Nanobody variants against a DUF4936 domain-containing protein from Pandoraea

The target is a DUF4936 domain-containing protein from Pandoraea: MDCYVYYRVSGAHADAARLAVTQLFALTATRFGVVGRLQRRADASSNDIANDSATWMERYDDVGPAFVPALAQMATECGVAALADGGRHVECFVDIPSSPHPCA

The starting binder is a nanobody, numbered sequentially along its chain: EVQLVESGGGLVQPGGSLTLSCAASGFTVSSYVMAWYRQAPGKKRELVAYIGFVGFTYYMKSVKGRFTISRDNAKNSVYLQMNSLRAEDTAVYYCAALRDYKSQQYWGQGTLVTVSS

Modelled complex:
């Protein structure tokens, strides 16, 4: 299962959020053996420009269902959750195998 | 019922030191990300430092190496040790308790730090 987490970060909090995500990825690696990846939206939305903010995406490949609630707790512990404007939005996907599955 | 009370502000010369204290009541500091913000007159409030649940810390670039945040869970308090103070550190300093977007945030009323010759 692959999980994608996206949220907005104000310019004023960008340095703090970058460090907090570095600490989050240390926790995911230590506790779950999961390597996280951090990206930013390539095209700035009009809302991002108006609010001096950016949309960030965390990516986690090949994770189990227990990872999602643990990720939320780790994000709170290291301060990422406090720096995500409007909250962290999580979407998880599975491969489409020989039989169909509902999308998440 | 919930309070954050800052203390330790004052007037100090450049290069001097101060320790700010933040005493919390009505909640447990170990359940929050505890942060210090500052606001100079006519400027936006900026995040100075925070300490997470397990001791992860952040410092803004201009204070890293000079300021140290710490937490004493037994006293339900958070501290900011400020060394090598500069004129640009002059501001009202606020203690804050943060958790996530949906949780109630708590803020102190602030303590003034003035750094001048």
């Amino acid at each position: 299962m692959d999980c994608y987490v996206y949220y907005r970060v104000s310019g004023a909090h960008a340095d703090a959020a970058r460090l907090a995500v570095t600490q989050l990825f240390a926790l995911t690696a230590t506790r779950f053996g999961v390597v996280g990846r951090l990206q930013r939206r390539a095209d700035a939305s009009s809302n991002d420009i108006a609010n001096d903010s950016a949309t960030w995406m965390e990516r986690y490949d090949d994770v189990g269902p227990a990872f999602v609630p643990a990720l939320a707790q780790m994000a709170t512990e290291c301060g990422v959750a406090a720096l995500a404007d409007g909250g962290r939005h999580v979407e998880c996907f599975v491969d489409i195998p020989s039989s169909p599955h509902p999308c998440a | 019922e919930v309070q954050l009370v800052e203390s330790g502000g004052g007037l100090v010369q450049p290069g001097g030191s101060l320790t700010l204290s933040c005493a919390a009541s009505g909640f447990t500091v170990s359940s929050y990300v505890m942060a210090w913000y500052r606001q100079a007159p006519g400027k936006k409030r900026e995040l100075v430092a925070y300490i997470g649940f397990v001791g992860f810390t952040y410092y803004m670039k201009s204070v890293k190496g000079r300021f140290t945040i710490s937490r004493d869970n037994a006293k339900n308090s958070v501290y900011l040790q400020m060394n090598s103070l500069r004129a640009e550190d002059t501001a009202v300093y606020y203690c804050a308790a943060l958790r996530d977007y949906k949780s109630q945030q708590y803020w102190g009323q602030g303590t003034l730090v003035t750094v001048s010759s």

Every structure and effect on binding described here is a computed estimate, presumably reasonable but not measured.

How would V54I and Y101H together change the starting binder's predicted interaction with the target?

Prediction: They would strengthen it. In CDR2, Val54 has no steady contact, while the longer Ile54 reaches the target's Leu27, a natural hydrophobic partner. In CDR3, His101 lies against the target's loop residues Gly86 and Gly87, as Tyr101 does. The added contact may explain the gain, but neither replacement is tested alone. Both enter the parent sequence, the best design so far, on which the next variant is built.

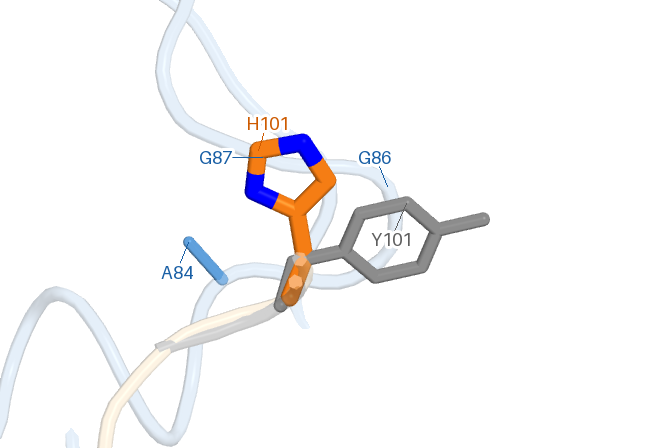
Y101H beside target Ala84, Gly86 and Gly87, with the old side chain gray, the new one orange and target residues blue. Each close-up shows one of several predicted models, with close polar atoms joined by dashes; a bond that most other predictions lack is treated as absent in the text.

Would Y50A tighten or loosen the modelled grip on the target?

Prediction: Loosen it greatly. Tyr50 in CDR2 donates a hydrogen bond to the backbone of the target's Cys78, and with alanine there the binder cannot be reliably placed. Alanine removes the ring as well as the hydroxyl, so lost bulk may matter as much as the bond, or more. The parent sequence keeps Tyr50.

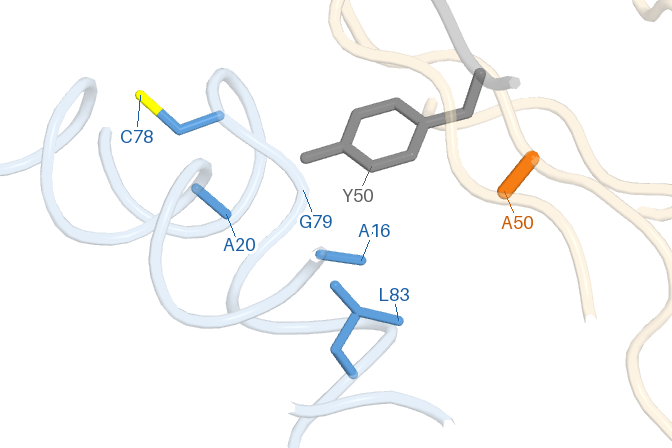
Y50A with target Ala16, Ala20, Cys78, Gly79 and Leu83.

Do S31D and H101Y together impair predicted binding?

Prediction: Yes, severely. Ser31 in CDR1 has no lasting contact, and His101 rests on the target's Gly86 and Gly87. The variant yields no dependable complex and is set aside. Because the starting binder accommodates Tyr101, the new negative charge at position 31 is a suspect, although this pair cannot separate the two effects.

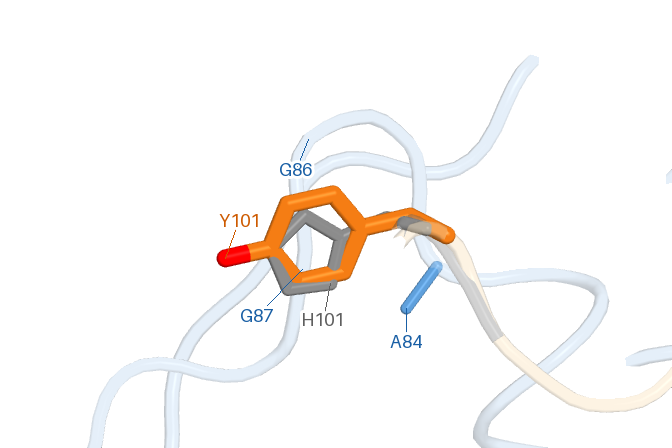
H101Y near target Ala84, Gly86 and Gly87.

Is the Q105G variant expected to gain or lose affinity compared with the parent sequence?

Prediction: It loses a great deal. Neither Gln105 in CDR3 nor the glycine replacing it touches the target consistently, so contacts do not explain the result. Glycine may make the loop too flexible to hold its shape. Gln105 stays.

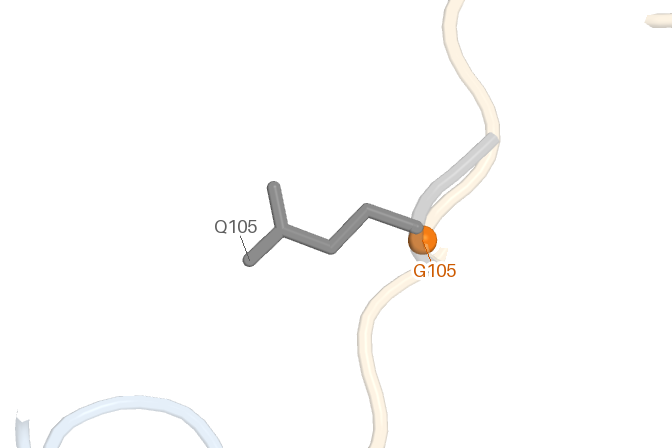
Q105G, with no target residue close enough to draw.

Does the G52L variant weaken or strengthen the computed association with the target?

Prediction: It weakens it sharply. Gly52 in CDR2 only grazes the target's Glu77, and the leucine variant has no well-defined binding position. A bulky, branched side chain probably does not fit where the two proteins come this close. The parent sequence is unchanged.

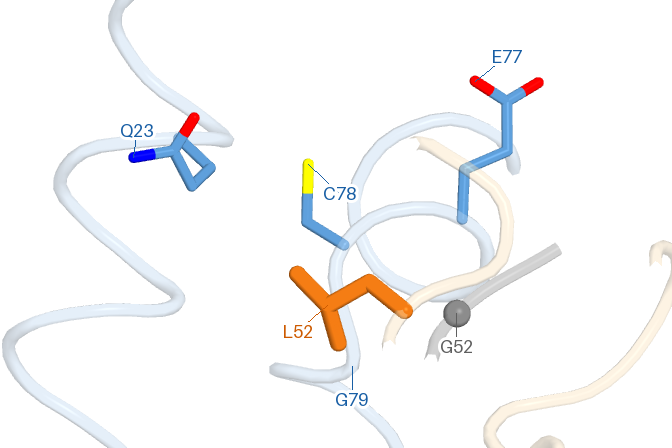
G52L among target Gln23, Glu77, Cys78 and Gly79.

How would F53R change the modelled interaction with the target?

Prediction: It would weaken it. Like Phe53, Arg53 in CDR2 leans on the target's Thr76 and Glu77 and forms a backbone-to-backbone hydrogen bond with Glu77. The binder's Ile54 even gains a contact with Glu77, so the contacts give no clear reason for the loss. A nonpolar side chain may suit this helix surface better than a flexible, charged one. Arginine is not adopted.

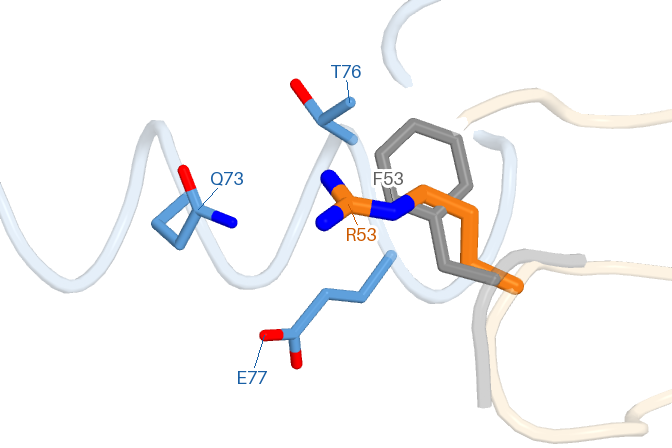
F53R alongside target Gln73, Thr76 and Glu77.

Would D100N tighten or loosen the predicted grip on the target?

Prediction: Loosen it considerably. Asp100 in CDR3 sits against the target's Ala81, whereas asparagine leaves the binder's placement uncertain. The two side chains are nearly the same size, which suggests that the charge or hydrogen-bonding pattern of aspartate matters, perhaps in shaping the loop. Asp100 is retained.

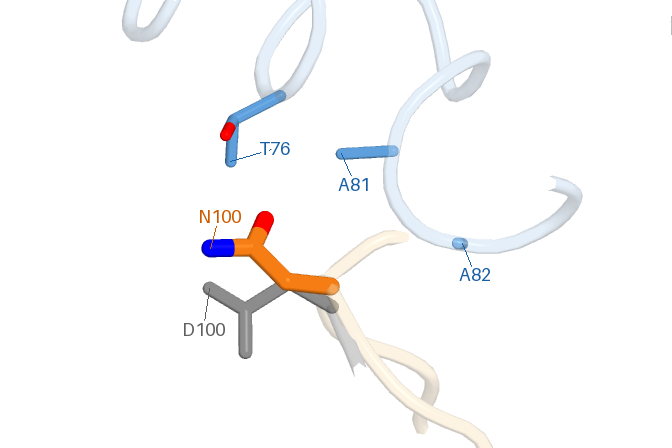
D100N laid onto the parent's pose, with target Thr76, Ala81 and Ala82.

Are F56Y and H101S together expected to impair binding?

Prediction: Yes, binding is impaired. Tyr56 in CDR2 keeps the contacts that Phe56 makes with the target's Gln23 and Cys78. Ser101 merely brushes the target's Ala81, Ala84, Gly86 and Gly87, where His101 fits closely against the two glycines. Glycines expose backbone that a flat ring can cover, so losing the ring is a plausible cause, though the new hydroxyl at position 56 may contribute. Neither replacement is kept.

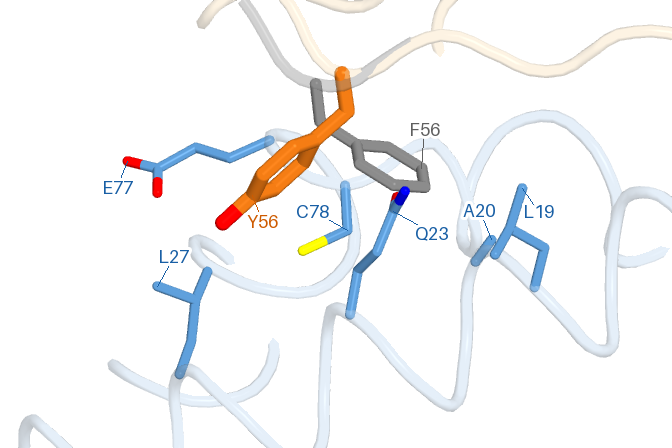
F56Y amid target Leu19, Ala20, Gln23, Leu27, Glu77 and Cys78.

Does the variant with F56W and H101T weaken or strengthen the modelled association?

Prediction: It weakens it greatly. The parent sequence sets Phe56 against target Gln23 and Cys78, and His101 against target Gly86 and Gly87, but this variant has no trustworthy bound arrangement. Tryptophan may crowd the first site, threonine may cover the second poorly, or both. The pair is dropped.

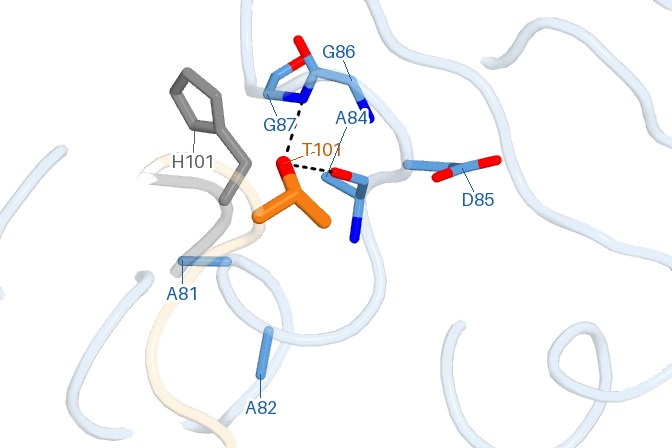
H101T with target Ala81, Ala82, Ala84, Asp85, Gly86 and Gly87.

Does the Y58M variant gain or lose predicted affinity compared with the parent sequence?

Prediction: It loses affinity by a wide margin. Tyr58 in CDR2 lies across Asp15, Ala16 and Leu19 on a target helix, and with methionine no convincing complex forms. A flexible chain is probably a poor substitute for the broad, rigid face of a ring. Tyr58 remains.

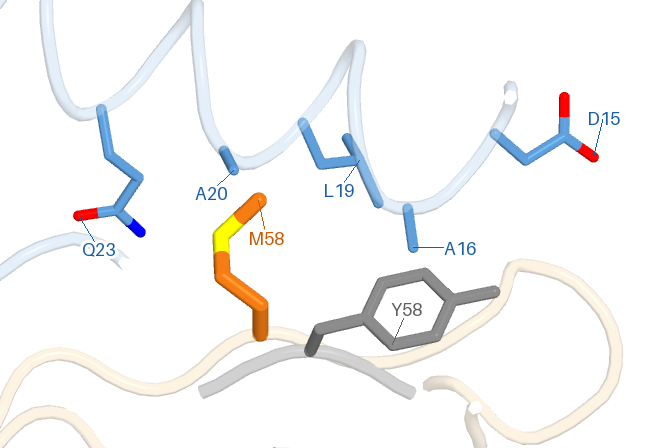
Y58M beside target Asp15, Ala16, Leu19, Ala20 and Gln23.

How would R99T and D100R together change the computed interaction?

Prediction: They would weaken it substantially. In CDR3, Arg99 contacts the target's Thr76 and shares a backbone hydrogen bond with its Ala82, while Asp100 meets its Ala81. The variant cannot be positioned with confidence. Shortening one side chain and reversing its neighbor's charge could disturb the loop, but their separate contributions are unknown. Neither is carried forward.

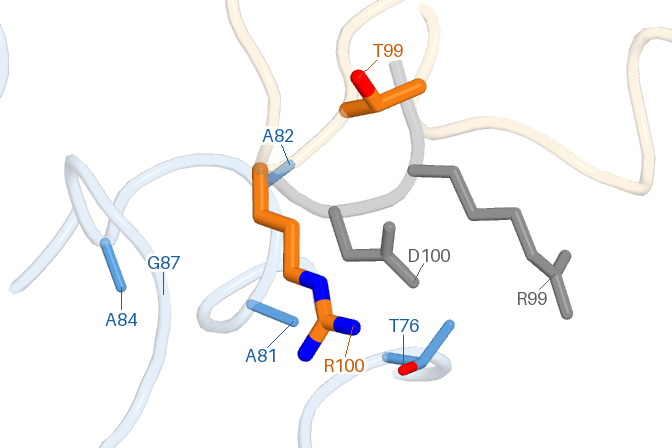
R99T and D100R near target Thr76, Ala81, Ala82, Ala84 and Gly87.

Would F53I be expected to tighten or loosen the grip on the target?

Prediction: Tighten it greatly. Ile53 preserves the contacts of Phe53 with the target's Thr76 and Glu77, including the backbone hydrogen bond, and the binder's Ile54 now touches Glu77 too. The arginine variant has these same contacts, so they cannot explain the gain alone. Compact, nonpolar and beta-branched, isoleucine may fit the surface better or steady the loop. F53I joins the parent sequence.

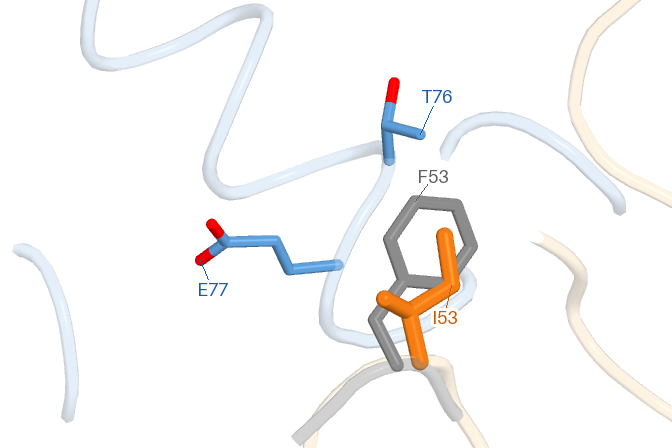
F53I against target Thr76 and Glu77.

Does G52S impair modelled binding to the target?

Prediction: No, it improves binding. Where glycine hardly reaches the target's Glu77, Ser52 hydrogen-bonds to that residue's backbone and nestles against Cys78. The binder's Ile54 also gains a backbone hydrogen bond with Glu77. A small polar side chain seems to use space too tight for leucine. The binder's Tyr50 loses its bond to target Cys78, suggesting that this bond is dispensable. G52S is carried forward.

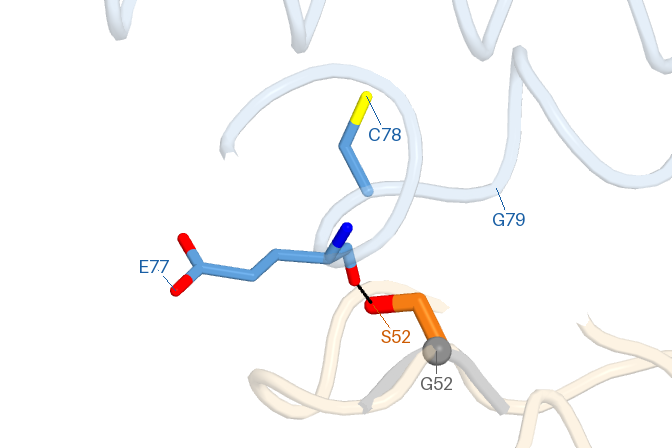
G52S next to target Glu77, Cys78 and Gly79.

Does the R99N variant gain or lose computed affinity compared with the parent sequence?

Prediction: It loses affinity. Arg99's contact with target Thr76 and backbone bond with target Ala82 disappear, and Asn99 only skims Ala81 and Ala82. Elsewhere in the binder, Tyr50 picks up target Leu83, but His101 comes away from target Gly86 and Gly87. The long arginine may help seat CDR3 as a whole, and it stays.

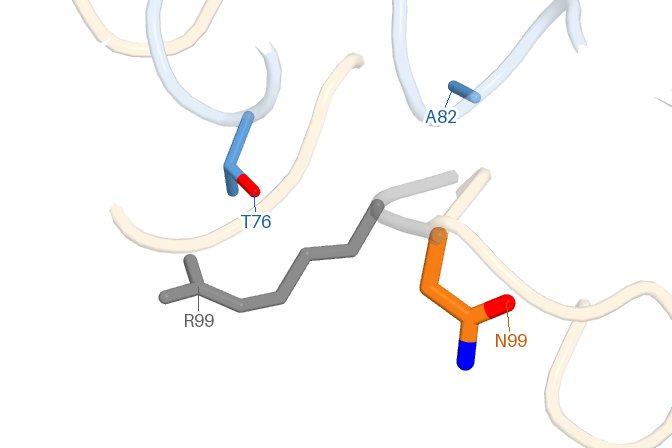
R99N with target Thr76 and Ala82.

Does the variant with S52W and L98W weaken or strengthen the predicted association?

Prediction: It weakens it drastically. Ser52 engages the target's Glu77 and Cys78, and Leu98 in CDR3 lightly touches its Ala82. With two tryptophans, no reliable binding mode emerges. Crowding at position 52 would agree with the G52L result, though Trp98 may also interfere. Both replacements are left out.

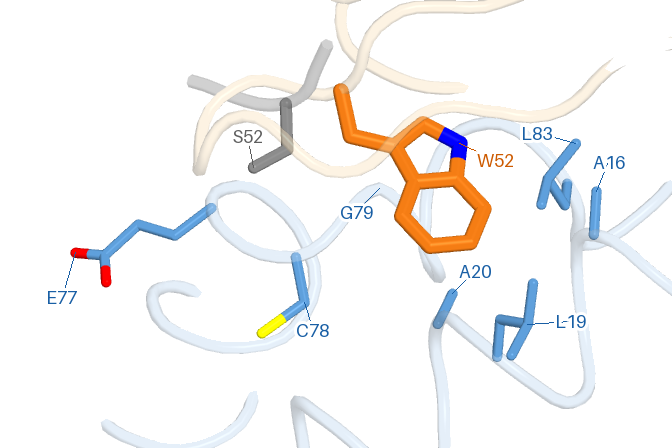
S52W among target Ala16, Leu19, Ala20, Glu77, Cys78, Gly79 and Leu83.

How would Y58F change the predicted interaction with the target?

Prediction: It likely wouldn't change it. Phe58 covers the target's Asp15, Ala16 and Leu19 just as Tyr58 does. Taken with the methionine variant, this suggests that the ring matters and the hydroxyl adds little. The parent sequence keeps tyrosine.

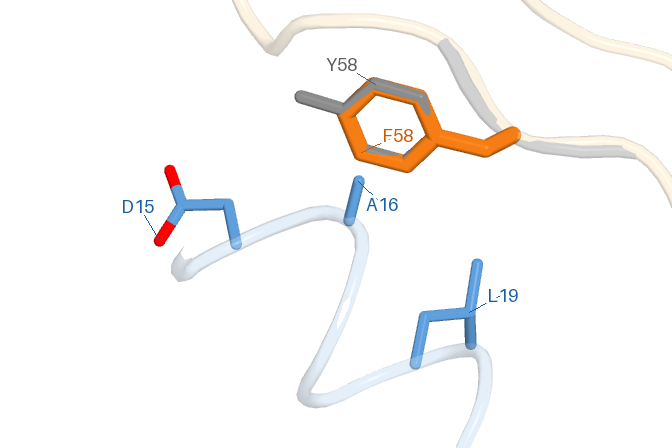
Y58F beside target Asp15, Ala16 and Leu19.

The best design overall carries G52S, F53I, V54I and Y101H. Its interface is modelled with confidence, and it is predicted to bind far better than the starting binder.

Its sequence is: EVQLVESGGGLVQPGGSLTLSCAASGFTVSSYVMAWYRQAPGKKRELVAYISIIGFTYYMKSVKGRFTISRDNAKNSVYLQMNSLRAEDTAVYYCAALRDHKSQQYWGQGTLVTVSS

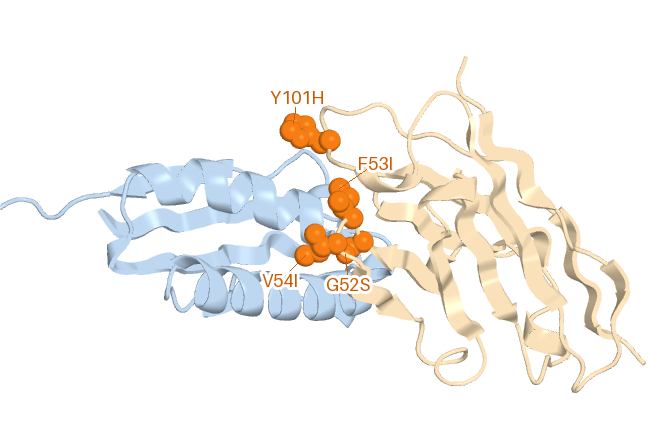
The whole final complex, with the target pale blue, the binder pale orange and side chains that differ from the start as orange spheres.

What does this target want from a binder?

The predictions favor a CDR2 that hydrogen-bonds to the backbone of target Glu77 and covers the nearby helices with nonpolar side chains. That means a small, polar serine at binder position 52 and isoleucine at 53. In the best design, Ile54 and Phe56 both reach target Leu27, though neither is tested alone. Position 58 favors an aromatic ring, tyrosine or phenylalanine, over target Asp15, Ala16 and Leu19.

In CDR3, the predictions favor Arg99 and Asp100 against target Thr76, Ala81 and Ala82, and probably a histidine ring at 101 over target Gly86 and Gly87. The binder's Val33 on target Ala82, and its framework residues Tyr37 and Leu47 on target His13, complete the modelled interface but are never varied.

The predictions argue against bulk at binder position 52, arginine at 53, removing the ring at 50 or 58, shortening Arg99 and neutralizing Asp100. They also disfavor glycine at 105, even though that position makes no steady contact with the target.